The target is an ester cyclase from Actinomycetota.

Target sequence: MSFEGNEIRDLVHCLYAAIDRNDRATLEAVVSQRVVVEVGGGGPVGWHEWIGRLDEFFTAFPDGRHELDEVLVDGSHGVSRCRFVGTHTGPFRGIAPTGKPVSVAGIHIDRFQGDMLVTHRGQLDMHGLYQQLQGE

Starting binder: SLEELEKEHKKELREIAREYTLKAMEAVKDIDSPKDKRKTIEAIYDEHAEIFEEKRKEFEEKKKKLLS

This is the structural model for those sequences.
Amino acid sequence: MSFEGNEIRDLVHCLYAAIDRNDRATLEAVVSQRVVVEVGGGGPVGWHEWIGRLDEFFTAFPDGRHELDEVLVDGSHGVSRCRFVGTHTGPFRGIAPTGKPVSVAGIHIDRFQGDMLVTHRGQLDMHGLYQQLQGE
Amino acid sequence: SLEELEKEHKKELREIAREYTLKAMEAVKDIDSPKDKRKTIEAIYDEHAEIFEEKRKEFEEKKKKLLS
């Protein structure tokens, strides 16, 4: 099934709703097992490492959500300018919970093949995140 | 076998999840507001979470029968 335009836009909204809920069954349904994920500077990873990263974020920010401020579509690609917002209530990469709210800017480029996510690339402002956890 | 039962269970959950994602897309196709889209999608995902719990219970019961 070929998805275009507004369908890709709505798939993007569904994808981030599933991510924010840490909804493994929905992610397994809408994300290819051969997905290529490249967010930040560590090089590409696959499904298992990506799920681990999602679990890490969910543990630290269980109320975390991607607020999609803009969603642009070009063919099978959705481009999202977003803010990841949440409250730091669990451990995160050696940092004990601070109770601080965070708002972290990000851009993601998501490519779909049919209704399946096959590529998830982008950046999240991790430097800004760490500054927020260390500041007031 | 247990392997076949687990495979069947995962397949069933994937089919339900895909059905509900398509339902969510249909529900939001004429909604312009990103906030309203998200709210509608989450309500539909809440609905399927109840179904997943039901299927988990069915799976555990089948597993007990297989291993008894």
């Amino acid at each position: 099934m070929s998805f275009e335009g507004n369908e890709i836009r709505d798939l993007v909204h569904c994808l981030y709703a599933a991510i924010d809920r840490n909804d493994r069954a929905t992610l397994e349904a809408v994300v290819s097992q051969r997905v290529v994920v490249e967010v930040g500077g560590g090089g590409p990873v696959g499904w298992h490492e990506w799920i681990g990263r999602l679990d890490e974020f969910f543990t630290a920010f269980p109320d975390g959500r991607h607020e999609l401020d803009e969603v642009l579509v070009d063919g099978s690609h959705g481009v999202s300018r977003c803010r990841f917002v949440g409250t730091h209530t669990g451990p995160f990469r050696g940092i004990a919970p601070t109770g601080k709210p965070v708002s972290v800017a990000g851009i993601h480029i998501d490519r779909f093949q049919g209704d399946m996510l096959v590529t998830h690339r982008g950046q999240l402002d991790m430097h800004g995140l760490y500054q927020q956890l260390q500041g007031e | 076998s247990l392997e076949e039962l687990e495979k069947e269970h995962k397949k069933e959950l994937r089919e339900i999840a895909r059905e509900y994602t398509l339902k969510a897309m249909e529900a939001v196709k004429d909604i312009d507001s990103p906030k309203d889209k998200r709210k509608t999608i989450e309500a539909i995902y809440d609905e399927h979470a109840e179904i997943f719990e039901e299927k988990r219970k069915e799976f555990e019961e089948k597993k007990k029968k297989l291993l008894s």

All structures and mutation effects described here are computed, and none has been confirmed by experiment.

## Mutant 1: R38Y/Y45E

With R38Y/Y45E, predicted affinity is far lower than for the starting binder, which remains the reference. On helix 2 of that binder, R38 forms a salt bridge with target D20, while Y45 lies against target A17, A18, R21 and T26. The mutant cannot be placed reliably on the target. Losing either the charge pair or the aromatic packing could be responsible.

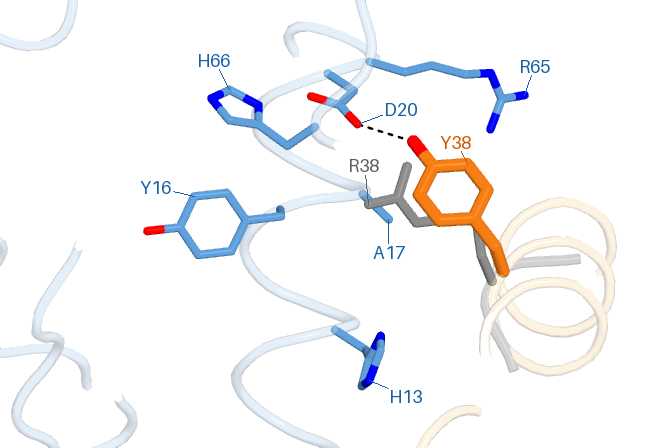
R38Y near target D20, R65 and H66, with the old side chain in gray, the new one in orange and target residues in blue. These views use one predicted model apiece and draw its polar contacts as dashes; the description keeps to bonds found in a majority of the models.

## Mutant 2: E42D

E42D is computed to be favorable. On binder helix 2, the glutamate pairs with target R65, whereas the shorter aspartate pairs with target R21, already the partner of binder D46. This arrangement may suit the acid better, even though binder R38 loses its hydrogen bond to the backbone of target H66. The mutant becomes the reference.

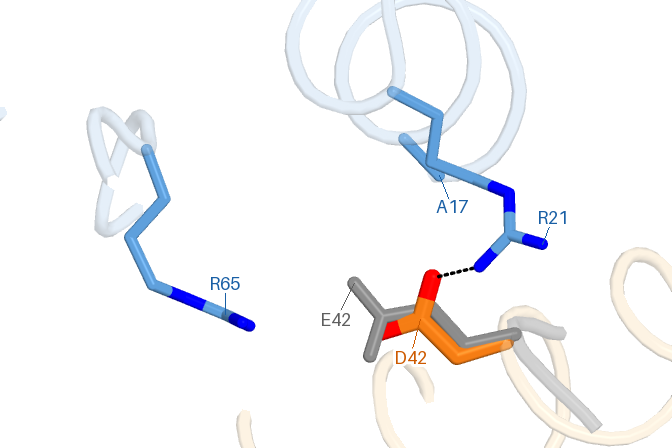
E42D with target A17, R21 and R65.

## Mutant 3: I41S

With I41S, computed binding goes down. The isoleucine on helix 2 rests against target H13 and C14, but the small, polar serine finds no lasting partner. The binder shifts, and its R18 loses a salt bridge to target D115. Nonpolar bulk at position 41 probably helps seat the binder.

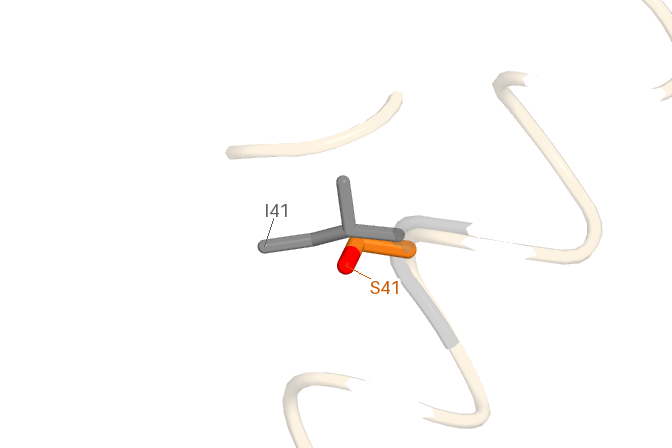
I41S, with the reference binder superimposed on the mutant's pose.

## Mutant 4: R14K/A17Y

The helix 1 pair R14K/A17Y lowers predicted affinity. Lysine keeps the arginine's contact with target E28 but not with A29. Tyrosine keeps the alanine's contact with target T26 and also reaches target A25, which binder F52 no longer touches. The new ring may displace F52, although neither mutation is tested alone.

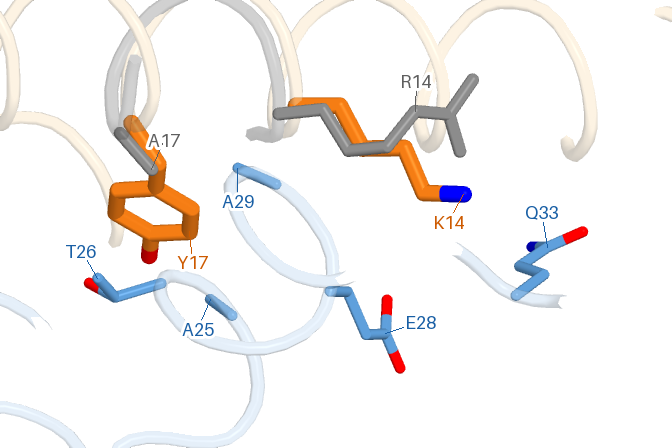
R14K/A17Y beside target A25, T26, E28 and A29.

## Mutant 5: I41V

I41V is computed to be unfavorable. Valine is only one carbon smaller than isoleucine, yet it fails to maintain the packing against target H13 and C14. Binder M25 also loses touch with target D10. Together with the serine result, this suggests that position 41 needs reach as well as nonpolar character.

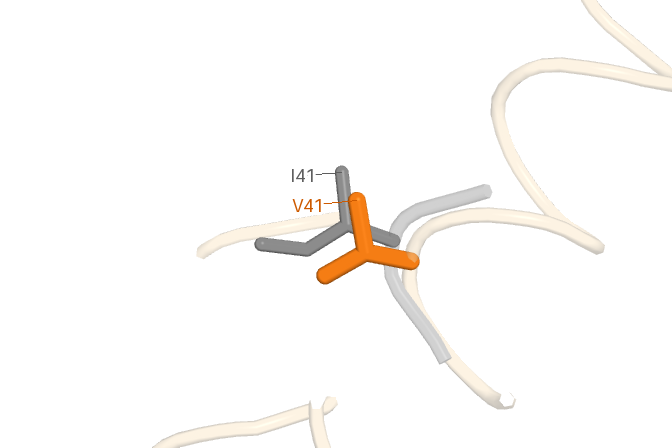
I41V, with the reference binder overlaid on the new pose.

## Mutant 6: R14E/R38K

For R14E/R38K, computed binding goes down sharply. The new glutamate puts a negative charge beside target E28. The lysine, although still positive, loses the arginine's salt bridge to target D20 and its packing on target A17 and R65, and only grazes target E67. Repulsion on helix 1 and a lost anchor on helix 2 may both contribute.

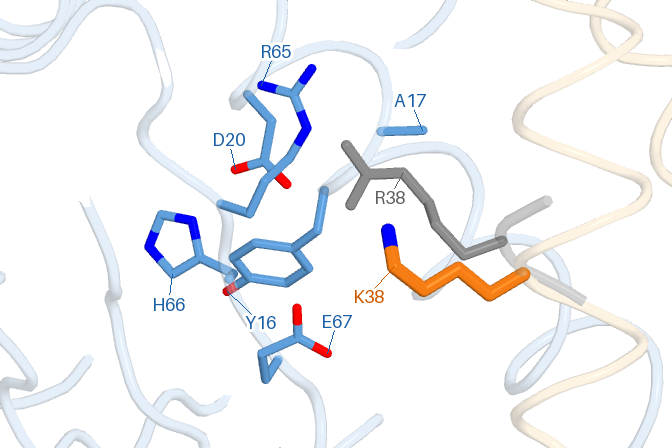
R38K among target A17, D20, R65 and E67.

## Mutant 7: M25Y

M25Y has a much lower predicted affinity. The methionine on helix 1 fits among target F3, E7, D10 and L11, while tyrosine leaves these for target N6. Nearby, binder T21 comes away from target C14. A flexible, unbranched side chain seems to suit this site better than a rigid ring.

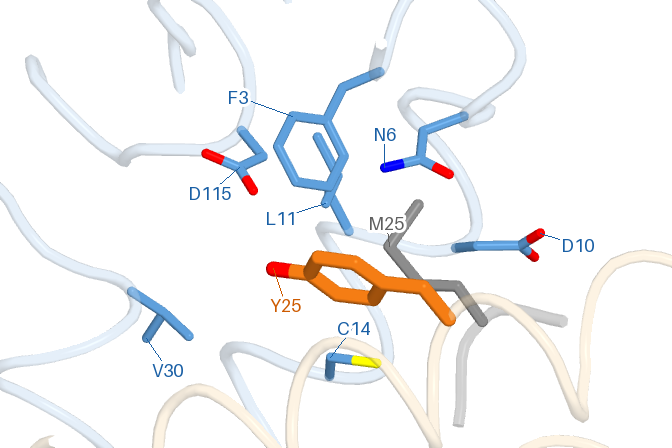
M25Y with surrounding target residues, including F3, N6, D10 and L11.

## Mutant 8: M25F/I41V

M25F/I41V is computed to be strongly unfavorable. Phenylalanine retains the methionine's partners, and valine here touches target C14 and A17 in place of H13 and C14, so these contacts hardly explain so large a drop. As with M25Y, binder T21 loses target C14, hinting that a ring at 25 disturbs neighboring packing. I41V is already unfavorable alone and may share the blame.

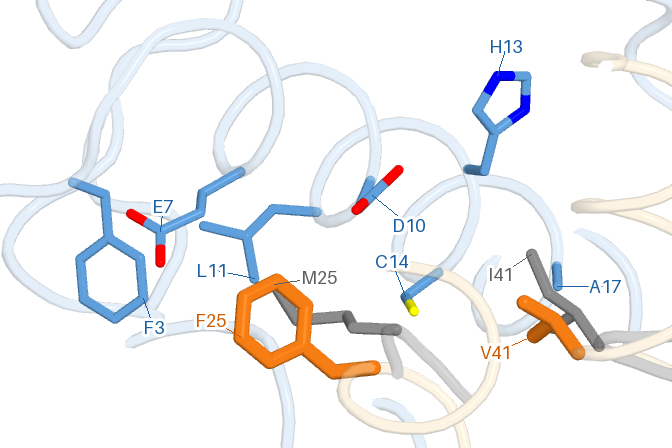
M25F/I41V against target F3, E7, D10, L11, H13, C14 and A17.

## Mutant 9: M25K/R38E

With M25K/R38E, computed binding goes far down. Of the methionine's partners, lysine keeps only target L11. The charge reversal at 38 removes the salt bridge to target D20 and leaves an acid near target E67. Both poorer packing and repulsion are plausible causes, and their shares cannot be separated.

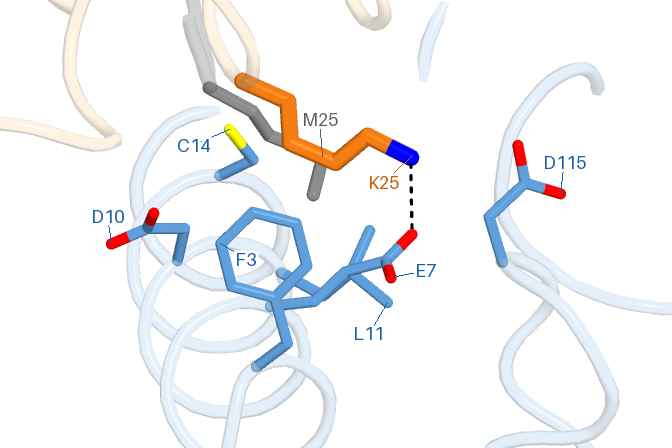
M25K near target F3, E7, D10 and L11.

## Mutant 10: D46Q

D46Q gives lower predicted affinity. The aspartate on helix 2 forms a salt bridge with target R21, whereas neutral glutamine makes no persistent contact, and the binder adopts a different pose. Binder D42 apparently cannot make up for the missing acid beside this arginine.

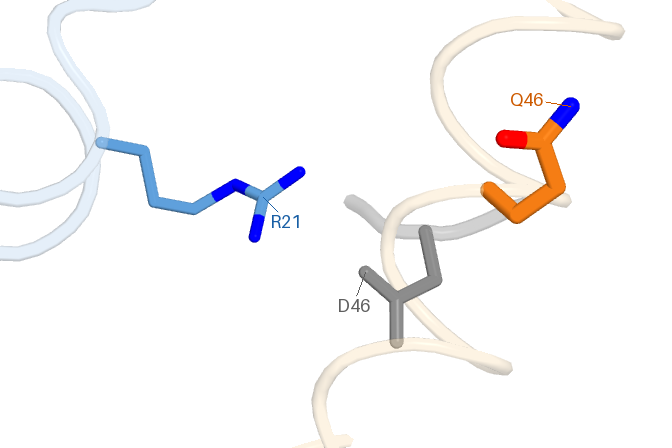
D46Q and target R21.

## Mutant 11: V28T

V28T sends computed binding steeply down. Valine on helix 1 leans on target D10. Threonine has a similar shape, with a hydroxyl replacing a methyl, but does not hold that contact. The binder shifts, with its T21 leaving target V30 and its R14 moving from target E28 toward V30. A nonpolar group at 28 may help keep the helix aligned.

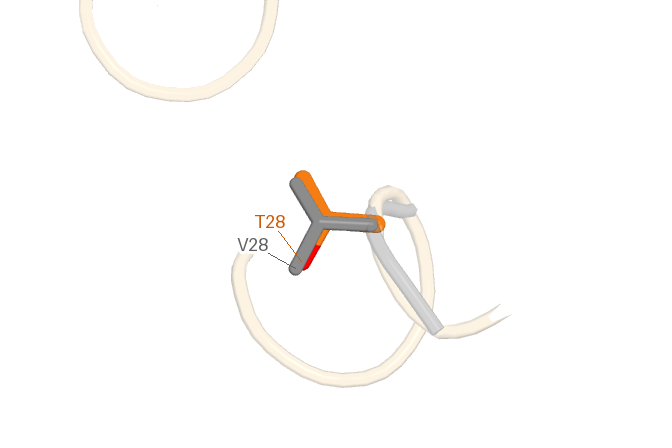
V28T, with the reference binder laid over the mutant's pose.

## Mutant 12: V28I/E53K

V28I/E53K leaves predicted affinity about unchanged. Isoleucine touches target D10 as valine does, consistent with a site that accepts a slightly larger nonpolar group. Position 53 on helix 2 has no stable target partner with either charge. Neither mutation is kept.

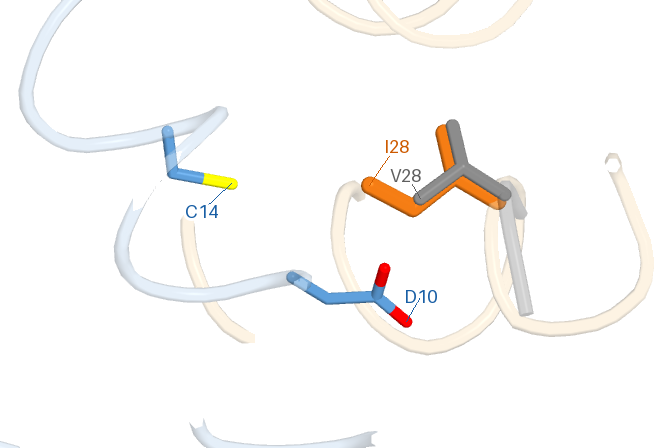
V28I beside target D10 and C14.

## Mutant 13: L13T/E61K

With L13T/E61K, computed binding goes up. The leucine on helix 1 only brushes target A25, and neither the threonine nor either residue at 61 on helix 2 contacts the target consistently. Elsewhere, the backbone of binder Y45 gains a hydrogen bond to target R21, while binder R14 and A17 lose target E28 and T26, respectively. The benefit may be indirect, and the contacts do not assign it to either mutation. Both join E42D in the new reference.

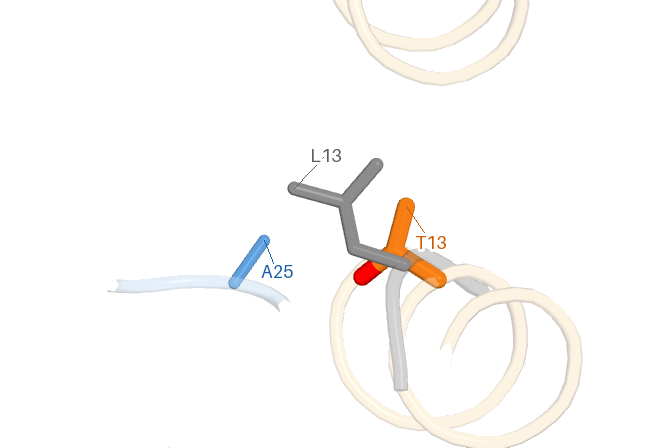
L13T near target A25.

## Mutant 14: Y45F

Y45F is computed to be roughly neutral. Phenylalanine preserves the packing on target A17, R21 and T26 and adds target C14 and A18. The hydrogen bond to target R21 survives, as it uses the binder's backbone. The ring therefore seems to matter more than the hydroxyl. The reference keeps tyrosine.

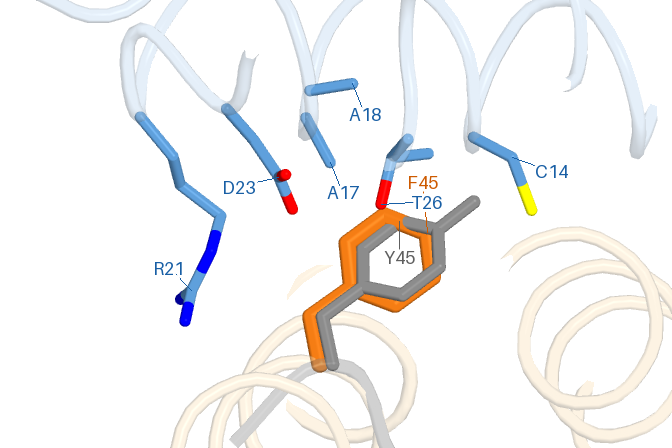
Y45F among target C14, A17, A18, R21 and T26.

## Mutant 15: R38N/D46I

For R38N/D46I, predicted affinity is far lower. Both mutations remove salt bridges from helix 2. Asparagine gives up target D20 and merely skims target H13, R65 and H66, while isoleucine scarcely reaches target R21. That arginine also loses its salt bridge to binder D42 and its hydrogen bond to binder Y45. The drop probably reflects the combined loss of these polar links.

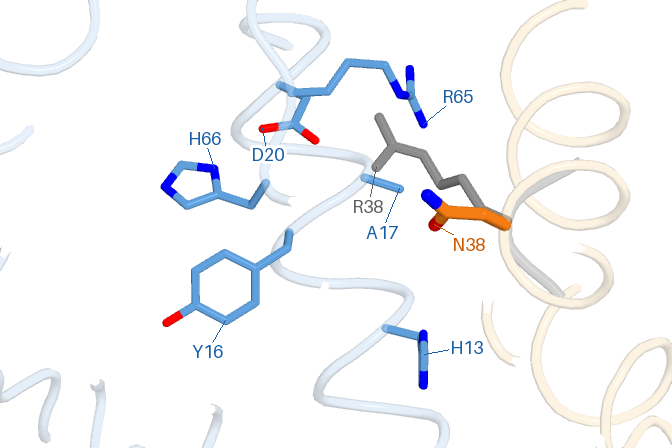
R38N with target H13, D20, R65 and H66.

## Mutant 16: L22Y

With L22Y, computed binding stays about level. On helix 1, tyrosine keeps the leucine's contact with target F3 and adds packing and a hydrogen bond to target D115. The new bond may only repay the cost of stripping water from the two polar groups. The mutation is not carried forward.

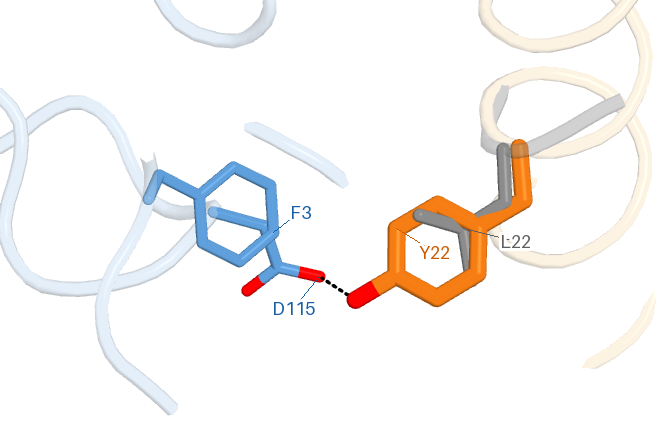
L22Y beside target F3 and D115.

## What the target wants

The best design is E42D/L13T/E61K, with a predicted affinity far higher than that of the starting binder.

Final binder: SLEELEKEHKKETREIAREYTLKAMEAVKDIDSPKDKRKTIDAIYDEHAEIFEEKRKEFEKKKKKLLS

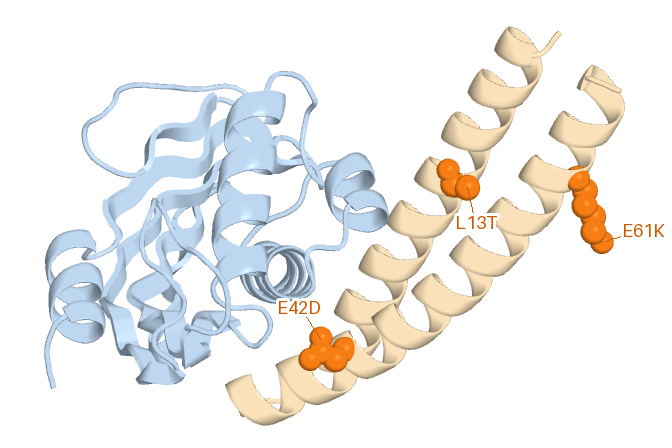
The final complex, with the target in pale blue, the binder in pale orange and side chains that differ from the start as orange spheres.

On binder helix 2, the predictions favor matched charges around a nonpolar center. Aspartates at 42 and 46 pair with target R21, and arginine at 38 pairs with target D20. Every mutant lacking R38 fares much worse, though each also carries a second mutation. Between the charges, isoleucine at 41 covers target H13 and C14, and either tyrosine or phenylalanine at 45 covers target A17, R21 and T26.

On helix 1, they favor methionine at 25 against target E7, D10 and L11, and valine or isoleucine at 28 against target D10. Position 22 accepts leucine or tyrosine beside target F3. The modelled salt bridges from binder R18 to target D115 and from binder K37 to target D10 are not probed by mutation. Binder T13 and K61 help as a pair without lasting contacts of their own.

The predictions argue against a smaller side chain at 41, a polar one at 28, a neutral one at 46 and a ring at 25. Evidence from double mutants also cautions against lysine at 25 and glutamate at 14, 38 or 45.